# Tuning an antibody Fv against a VapC family toxin

The target was a VapC family toxin of a type II toxin-antitoxin system from Pseudomonadota.

Target sequence: MHVDASALTAMLLREPERDEFIDRLTLPGNKTTSAVSVLETIMAVRRALGAGTDALEAVRSILDKAQIEIAPIDESLIDGLADTHLRYGKGSGSPARLNLGDCFSYALAKRAQVPLLYKGDDFSHTDLA

Starting Fv, with heavy chain (HC) and light chain (LC) each numbered sequentially: VH: QVQLVQSGAEVKKPGSSVKVSCKASGGTFSNYAYSWVRQAPGQGLEWMGGILPIFGLTNYAQKFQGRVTITADESTSTAYMELSSLRSEDTAVYYCARDGASDSRLYHMLVWGQGTMVTVSS VL: QSVLTQPPSVSGAPGQRVTISCTGGNSNIRGGNDVHWYQQLPGAAPKLLIYGNDKRPSGVPDRFSGSQSGTSASLAITGLQADDEADYYCQSVKNFLRPGFFGGGTQLTVL

Backbone model:
């Protein structure tokens, strides 16, 4: 499965979905996220807790404990990103209204042909719901 | 019944470090947030920092950034606070406290340790 | 150095009602921070009285109550008793592990 920043953030900030997401990460199979999602998570944790937080080390702890690997962002993703933005991006007319980071999570999950682990309504309006 | 038991009083010289322990009993350790709060003699309460043990997520008050390190050991249900480069103004009672809810918006310090007196004198 | 202002002292007679104010600003109380109240008896660790502006933990009697409006919060104590003589601290908190702002404390004397 591919893990979006919204799921990582929910686990770190002790949001109500945390236990569900931990349980899903114990299931067998490859788990990935991206450096974009890692940075988005760091930013969200710093916004909630301020600059004094140890956000990077906490994200690395989740990646290590759950054996989540970093999926590469390279040339093979370009067509998928462009299609994702056209279909579901802000200004597309879709209720998904995916922001920049969402487009990477969607496109990476589609390239790998895996489910997406996420929180909120954005991806619920896509075929990865 | 949850209890927090802290290590005993310490007398330290300026420039040294102190590490105070806070052992939790009863209930789950890793899912609660643990805070360190100090009180100098005749003064008010001052939050130093805290930890969520399950992921080692820490945060520190800006005043203490660079001098304080907060850690936790899930296997012993124990939180630690280490304060380095001690000065006479660090003489205080140091409390650990645990919050009372899993709701991330309610960081209320429900359970308090007994306090650890740290005296810094030459 | 506190960003929350409390009166240094208040007093009341047994059976009376007293209030303790906690005044902040846009960056704390008005900014969506929850307010918690703590009682500290002489020589003891602090004890939580009120959390989330107006909630009481189990075992705290209903003669203690809290409120919040604008940039201020208040702790009210009715039916004042001799054992209420203590220091009282407000705290504003935005999120868990967020740096907590304590007020300077209020010494309550029961006459």
């Amino acid at each position: 499965m591919h893990v979006d920043a919204s799921a990582l953030t929910a686990m770190l900030l002790r949001e109500p979905e945390r236990d569900e997401f931990i349980d899903r990460l114990t299931l067998p199979g490859n788990k990935t996220t991206s450096a974009v999602s890692v940075l988005e998570t760091i930013m969200a944790v710093r916004r909630a807790l301020g600059a004094g937080t140890d956000a990077l080390e906490a994200v690395r702890s989740i990646l290590d404990k759950a054996q989540i690997e970093i999926a590469p962002i390279d040339e093979s993703l370009i067509d998928g990103l462009a299609d994702t933005h056209l279909r579901y991006g802000k200004g597309s007319g879709s209720p998904a209204r995916l922001n920049l980071g969402d487009c990477f999570s969607y496109a990476l999950a589609k390239r790998a042909q895996v489910p997406l682990l996420y929180k909120g309504d954005d991806f619920s309006h896509t075929d990865l719901a | 019944q949850v209890q927090l038991v802290q290590s005993g009083a310490e007398v330290k010289k300026p420039g040294s470090s102190v590490k105070v322990s806070c052992k939790a009993s009863g209930g789950t350790f890793s899912n609660y947030a643990y805070s360190w709060v100090r009180q100098a003699p005749g003064q008010g309460l001052e939050w130093m920092g805290g930890i969520l043990p399950i992921f080692g997520l820490t945060n520190y008050a800006q005043k203490f950034q660079g001098r304080v390190t907060i850690t936790a050991d899930e296997s012993t249900s124990t939180a630690y606070m280490e304060l380095s480069s001690l000065r006479s103004e660090d003489t205080a009672v140091y409390y650990c406290a645990r919050d009372g809810a899993s709701d991330s918006r309610l960081y209320h310090m429900l359970v308090w340790g007994q306090g650890t007196m740290v005296t810094v004198s030459s | 150095q506190s960003v929350l202002t409390q009166p240094p002292s208040v007093s009341g007679a047994p059976g009376q009602r007293v209030t303790i104010s906690c005044t902040g600003g846009n960056s704390n109380i008005r900014g969506g921070n929850d307010v918690h109240w703590y009682q500290q008896l002489p020589g003891a660790a602090p004890k939580l009285l009120i959390y989330g502006n107006d909630k009481r933990p189990s075992g705290v009697p209903d003669r203690f109550s809290g409120s919040q409006s604008g940039t201020s919060a208040s702790l009210a104590i009715t039916g004042l008793q001799a054992d209420d003589e203590a220091d009282y601290y407000c705290q504003s908190v935005k999120n868990f592990l967020r740096p907590g702002f304590f007020g300077g404390g209020t010494q309550l004397t029961v006459l």

None of these antibodies was made or assayed, so every structure and binding effect described here is a prediction.

## CDR-L3 and the target's leucines

The first variant scored was LC F96V, and the predicted verdict was a gain. LC Phe96 had rested against target Leu13 and Arg14, whereas the smaller valine kept only Leu13. Elsewhere, HC Phe55 gained contact with target Lys65, and HC Tyr60 formed a backbone-to-backbone hydrogen bond with target Gly52. Removing the bulky ring may have let the heavy chain settle more closely while preserving a nonpolar contact. This variant became the template, the design on which further substitutions were made.

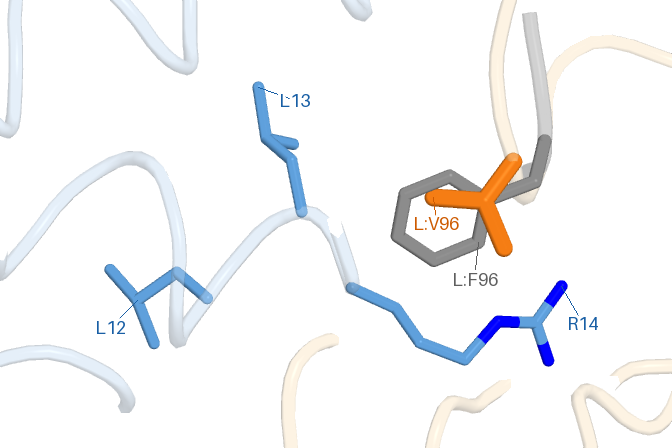
LC F96V beside target Leu12, Leu13 and Arg14, with the old side chain in gray, the new one in orange and target residues in blue. Throughout, dashed lines are the polar contacts of just the one model drawn; the discussion ignores those that don't recur across predictions.

The bottom line on LC R98M was that predicted binding was essentially unaffected. LC Arg98 had lain against target Leu49 and hydrogen-bonded to its backbone, while methionine only grazed target Ala48 and Leu49. A new hydrogen bond from the backbone of HC Ser102 to target Arg14 may have compensated, or the arginine's bond may have been worth little. The template kept arginine.

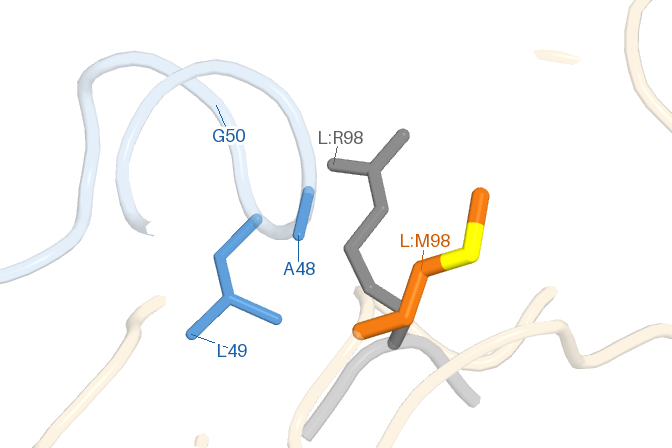
LC R98M beside target Ala48, Leu49 and Gly50.

## CDR-H1 and CDR-H3 near target Arg14 and Pro16

Once HC A33Y was introduced, the antibody was predicted to bind far more loosely. HC Ala33, in CDR-H1, had made only glancing contact with target Arg14. The tyrosine variant could not be placed reliably on the target, so its contacts are unknown. A large aromatic ring may simply not fit where a methyl group sat, and alanine stayed.

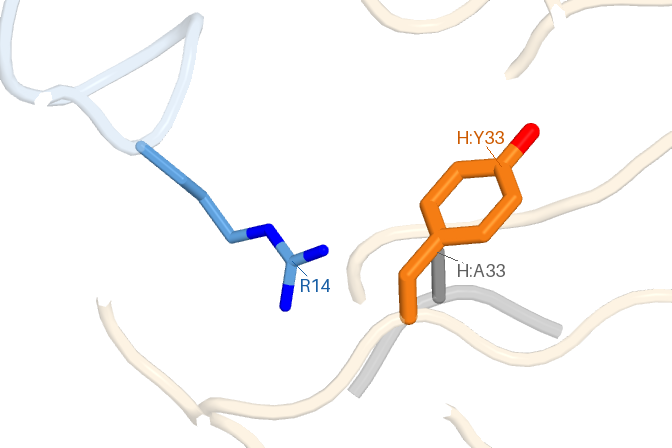
HC A33Y with target Arg14.

In comparison to the template, the variant carrying HC R105E showed no real change in predicted affinity. HC Arg105, in CDR-H3, had leaned on target Pro16, which glutamate only brushed. That a charge reversal mattered so little suggests that this side chain had no important electrostatic partner. The substitution was not kept.

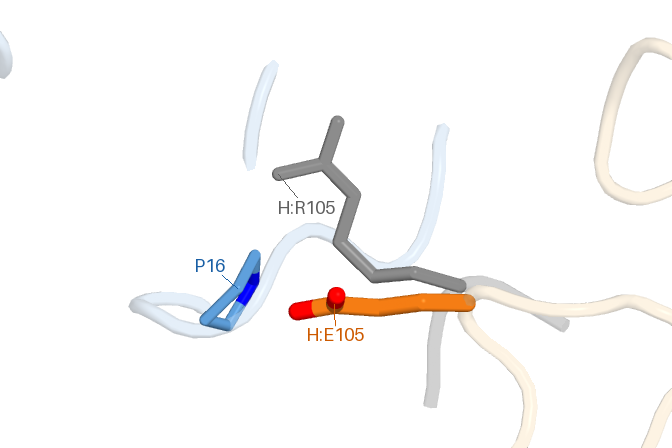
HC R105E with target Pro16.

## CDR-H2 against the target helices

Versus the template, HC P53D was predicted to bind worse. HC Pro53 had lightly touched target Lys65, and aspartate made no lasting contact with the target despite that nearby positive charge. HC Phe55 actually gained contact with target Arg18, so the contacts do not readily explain the loss. Proline restricts backbone motion and may have helped hold CDR-H2 in shape. It remained in the template.

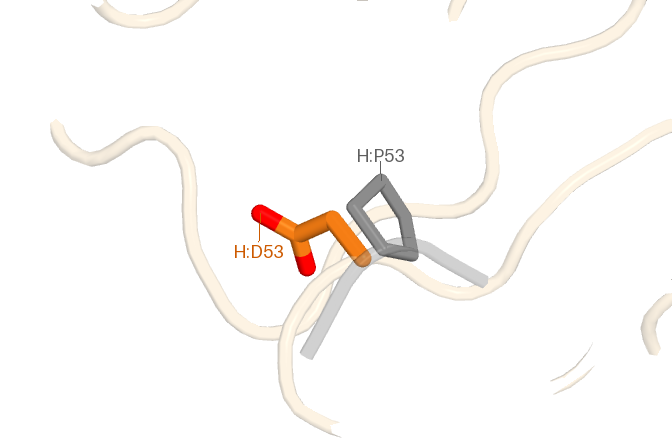
HC P53D, with no target residue near enough to be drawn.

The status of HC G56R was improved predicted affinity over the template. HC Gly56, lacking a side chain, had only skimmed target Asp54. Arginine reached target Glu57, on a helix, and formed a salt bridge. The backbone-to-backbone hydrogen bond between HC Thr58 and target Asp54 was lost, but the new charge pair apparently outweighed it. HC G56R joined LC F96V in the template.

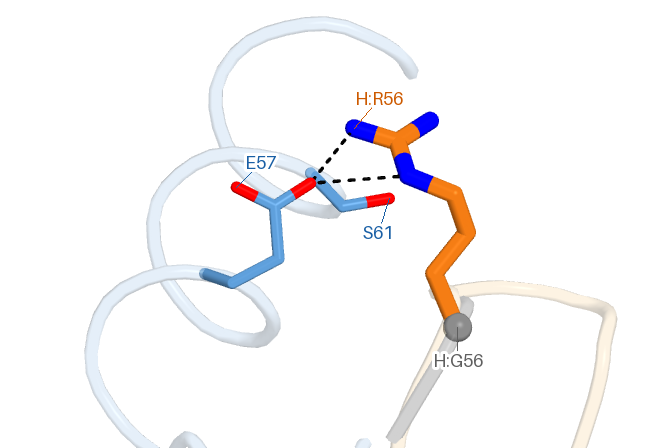
HC G56R beside target Glu57 and Ser61.

HC I54M was scored next, with a gain as the predicted verdict. HC Ile54 had engaged target Lys65 through a backbone hydrogen bond. Methionine preserved that bond and also settled against target Arg18. Being longer, unbranched and more flexible than isoleucine, it could probably reach surface that had gone unused; even a charged residue like arginine offers a hydrocarbon stem for such contact. HC I54M was carried forward.

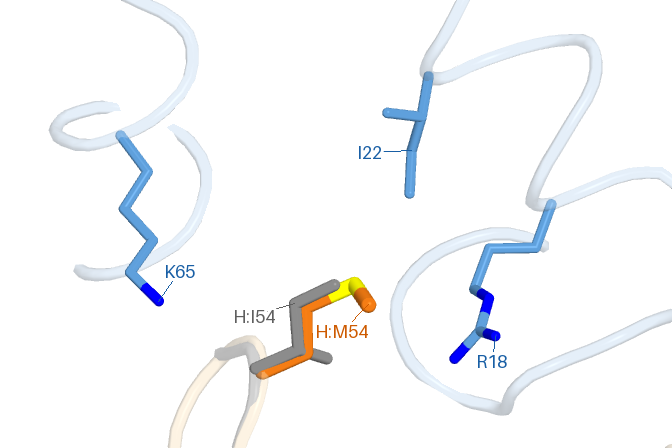
HC I54M among target Arg18, Ile22 and Lys65.

For HC F55V, the bottom line was much poorer predicted binding. HC Phe55 had nestled among target Met11, Leu12, Ile22, Ser61, Ile62 and Lys65, with its backbone hydrogen-bonded to that serine. Valine retained only target Leu12. HC Met54 also lost target Arg18, and HC Asn59 lost its hydrogen bond to the backbone of target Thr53. Although hydrophobic, valine was probably too small to fill this largely nonpolar site between helices. The template kept phenylalanine.

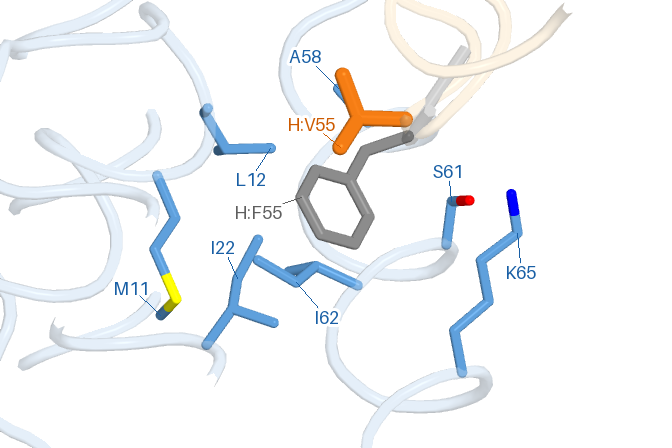
HC F55V among target Met11, Leu12, Ile22, Ala58, Ser61, Ile62 and Lys65.

Once HC L57I was in place, the antibody was expected to bind more loosely. HC Leu57 had touched target Leu49 and Ala58; isoleucine kept the alanine but traded Leu49 for target Leu12. HC Asn59 gained contact with target Gly52, and LC Arg98 gained a hydrogen bond to the backbone of target Arg47, yet neither rescued the variant. Leucine and isoleucine differ only in where they branch, which points to shape as the cause. Leucine was retained.

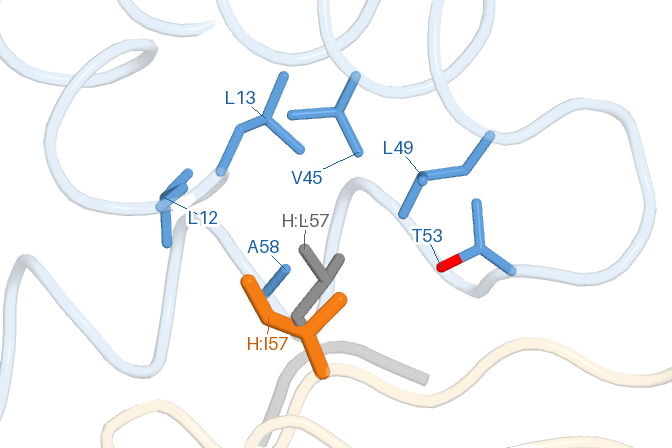
HC L57I among target Leu12, Leu13, Val45, Leu49, Thr53 and Ala58.

## Around target Leu49 and Arg14

Compared with the template, the variant carrying LC L97T showed a large loss of predicted affinity. Both side chains at this CDR-L3 position only grazed target Leu49, so the local contacts do not explain the result. The differences lay in CDR-H2, where HC Met54 lost target Arg18 and HC Phe55 lost both target Ile22 and its hydrogen bond to target Ser61, although HC Arg56 gained packing against target Glu57. LC Leu97 may have helped position the heavy chain in a way that the smaller, polar threonine could not. The template was unchanged.

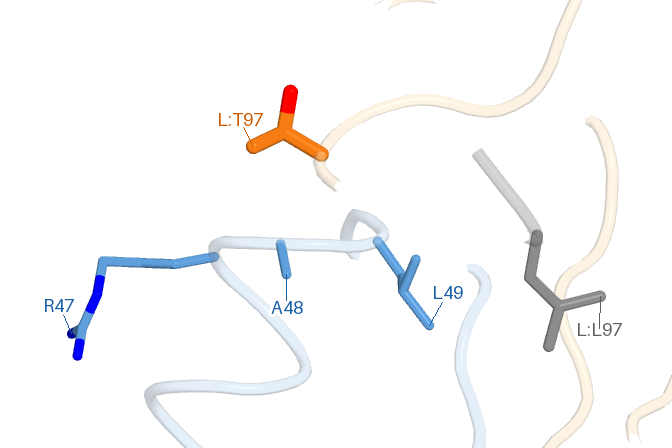
LC L97T near target Arg47, Ala48 and Leu49, with the old binder superimposed on the new pose.

Versus the template, HC L52H was predicted to bind far worse. HC Leu52, in CDR-H2, had pressed against target Arg14, and no trustworthy arrangement of the complex emerged with histidine. A rigid, polar ring may be a poor replacement for an aliphatic surface beside that arginine. The variant was dropped.

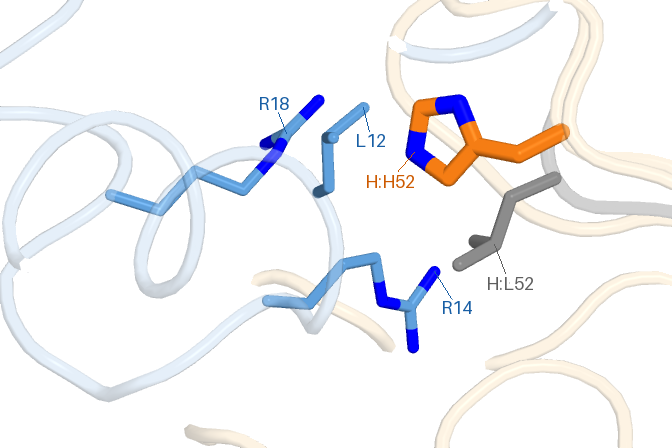
HC L52H near target Leu12, Arg14 and Arg18.

## CDR-H3 and CDR-H2

The status of HC R105N was predicted affinity roughly retained from the template. By this stage HC Arg105 had no persistent contact with the target, and asparagine made none either. Together with the earlier glutamate variant, this suggested a peripheral position that tolerates polar side chains of any charge. Arginine stayed.

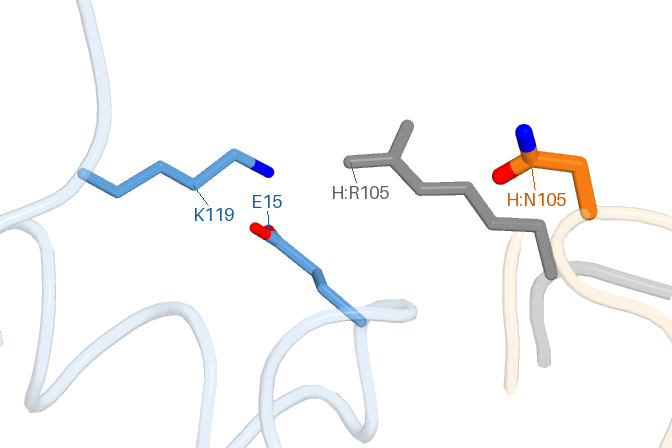
HC R105N with target Glu15 and Lys119.

When HC F55K was scored, the predicted verdict was a large loss. Phenylalanine had occupied the site lined by target Met11, Leu12, Ile22 and Ile62, whereas the lysine variant could not be positioned with confidence. Burying a charge among those residues would probably be costly. With valine also having failed, the site appeared to need both bulk and hydrophobicity, and HC Phe55 remained.

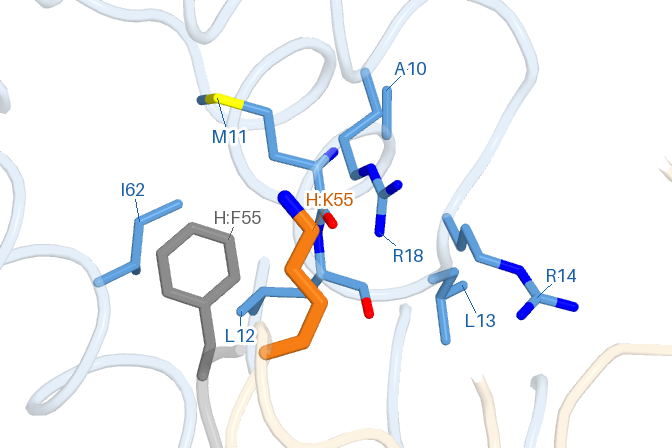
HC F55K superimposed on the earlier design's pose, near target residues including Met11, Leu12, Arg18 and Ile62.

## CDR-L3 and CDR-H1

The bottom line on LC V96F, which restored the starting residue, was poorer predicted binding. Valine had contacted only target Leu13. Phenylalanine added target Arg14, which also gained a hydrogen bond from the backbone of HC Ala101. However, HC Met54 lost target Arg18, and HC Phe55 no longer packed against target Ser61 and Lys65. This supported the idea that the ring made local contacts at the expense of CDR-H2. Valine was kept.

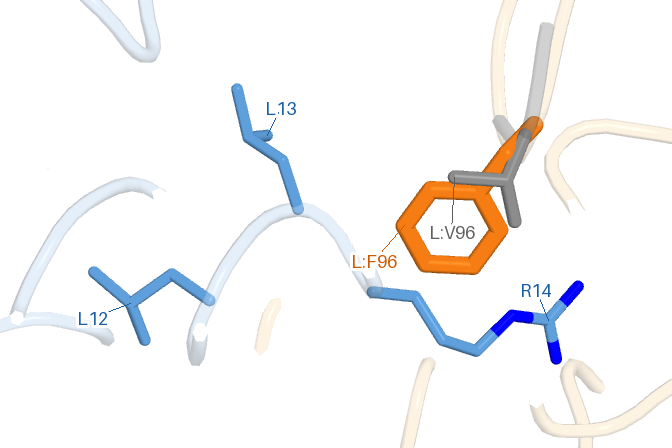
LC V96F beside target Leu12, Leu13 and Arg14.

Once LC V96E was introduced, the modelled antibody bound far more loosely. Glutamate gave up valine's contact with target Leu13 and found no stable partner. The backbone hydrogen bond from HC Asn31 to target Arg14 disappeared, as did the packing of HC Met54 against target Arg18 and of HC Phe55 against target Ser61. Removing the ring was evidently not enough: the replacement probably also had to be nonpolar to suit the target leucine. The template again kept valine.

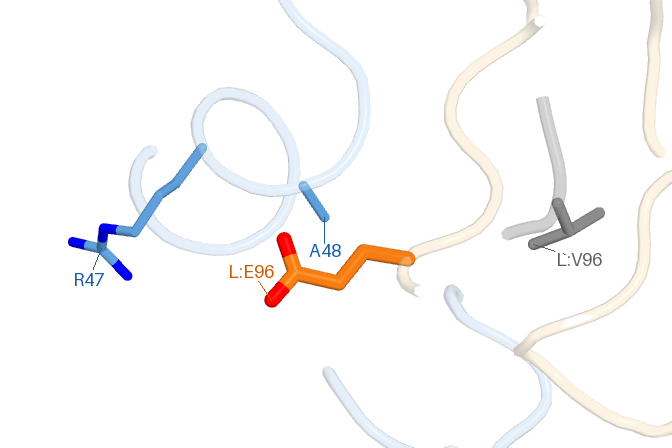
LC V96E near target Arg47 and Ala48, with the old binder superimposed on the new pose.

In comparison to the template, the variant carrying LC R98V showed essentially no change in predicted affinity. In this template, LC Arg98 lay against target Leu49 and hydrogen-bonded to the backbone of target Ala48. Valine kept the leucine contact without the bond. As with methionine, the result suggested that the arginine's hydrogen bond added little, perhaps because water could replace it. The substitution was not carried forward.

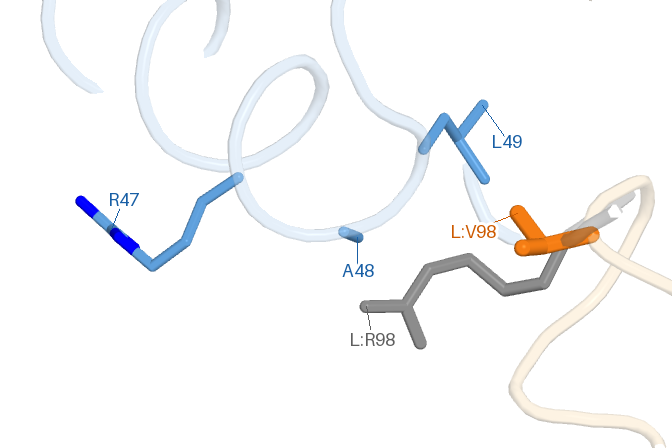
LC R98V beside target Arg47, Ala48 and Leu49.

Versus the template, HC Y32F was predicted to bind about equally well. Both aromatic residues at this CDR-H1 position merely brushed target Arg14. They differ only by tyrosine's hydroxyl group, which therefore seemed to contribute little. Tyrosine stayed.

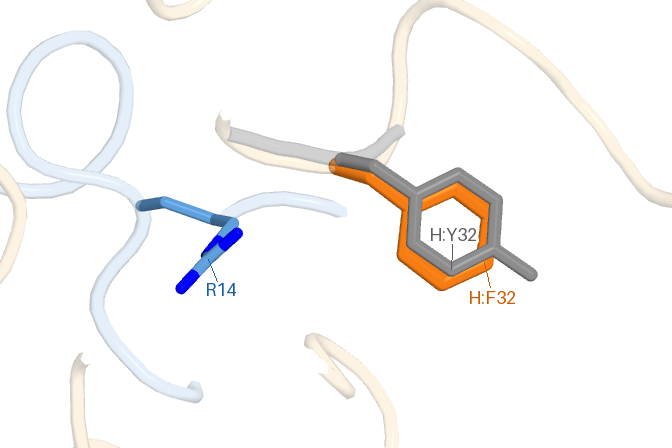
HC Y32F with target Arg14.

## The whole interface

The best design combined LC F96V, HC G56R and HC I54M. It was predicted to bind far better than the starting Fv, and its interface was modelled with confidence.

Final sequence: VH: QVQLVQSGAEVKKPGSSVKVSCKASGGTFSNYAYSWVRQAPGQGLEWMGGILPMFRLTNYAQKFQGRVTITADESTSTAYMELSSLRSEDTAVYYCARDGASDSRLYHMLVWGQGTMVTVSS VL: QSVLTQPPSVSGAPGQRVTISCTGGNSNIRGGNDVHWYQQLPGAAPKLLIYGNDKRPSGVPDRFSGSQSGTSASLAITGLQADDEADYYCQSVKNVLRPGFFGGGTQLTVL

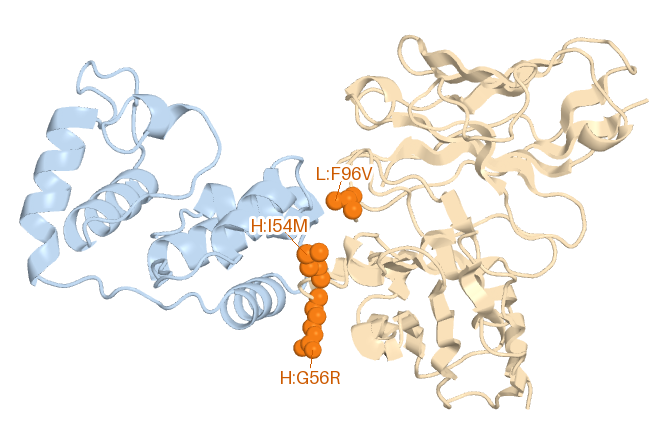
The final complex, with the target in pale blue, the antibody in pale orange and the side chains that differ from the start as orange spheres.

The predictions favor an interface centered on CDR-H2. Its anchor is a large hydrophobic ring, HC Phe55, set among target Met11, Leu12, Ile22 and Ile62. Around it, they favor a long, flexible HC Met54 reaching target Arg18, a positive HC Arg56 paired with target Glu57, and the particular shape of HC Leu57 against target Leu49 and Ala58. They also favor keeping HC Leu52 beside target Arg14, HC Pro53 in the loop and a small residue at HC position 33.

On the light chain, the preference is for a compact, nonpolar LC Val96 against target Leu13, and for keeping LC Leu97 despite its slight direct contact. The modelled interface also includes salt bridges from HC Asp99 to target Arg14 and from HC Glu74 to target Lys65, along with hydrogen bonds from HC Asn31, Thr58 and Asn59, although no variant tested their worth. HC positions 32 and 105 and LC position 98 tolerated the substitutions tried without benefit.

The predictions argue against a small or charged residue at HC position 55, a bulky ring or an acid at LC position 96, and added bulk at HC position 33. They likewise disfavor polar replacements for HC Leu52, HC Pro53 and LC Leu97, and even the conservative exchange of HC Leu57 for isoleucine. Above all, they favor changes that leave CDR-H2 well seated against the target's helices.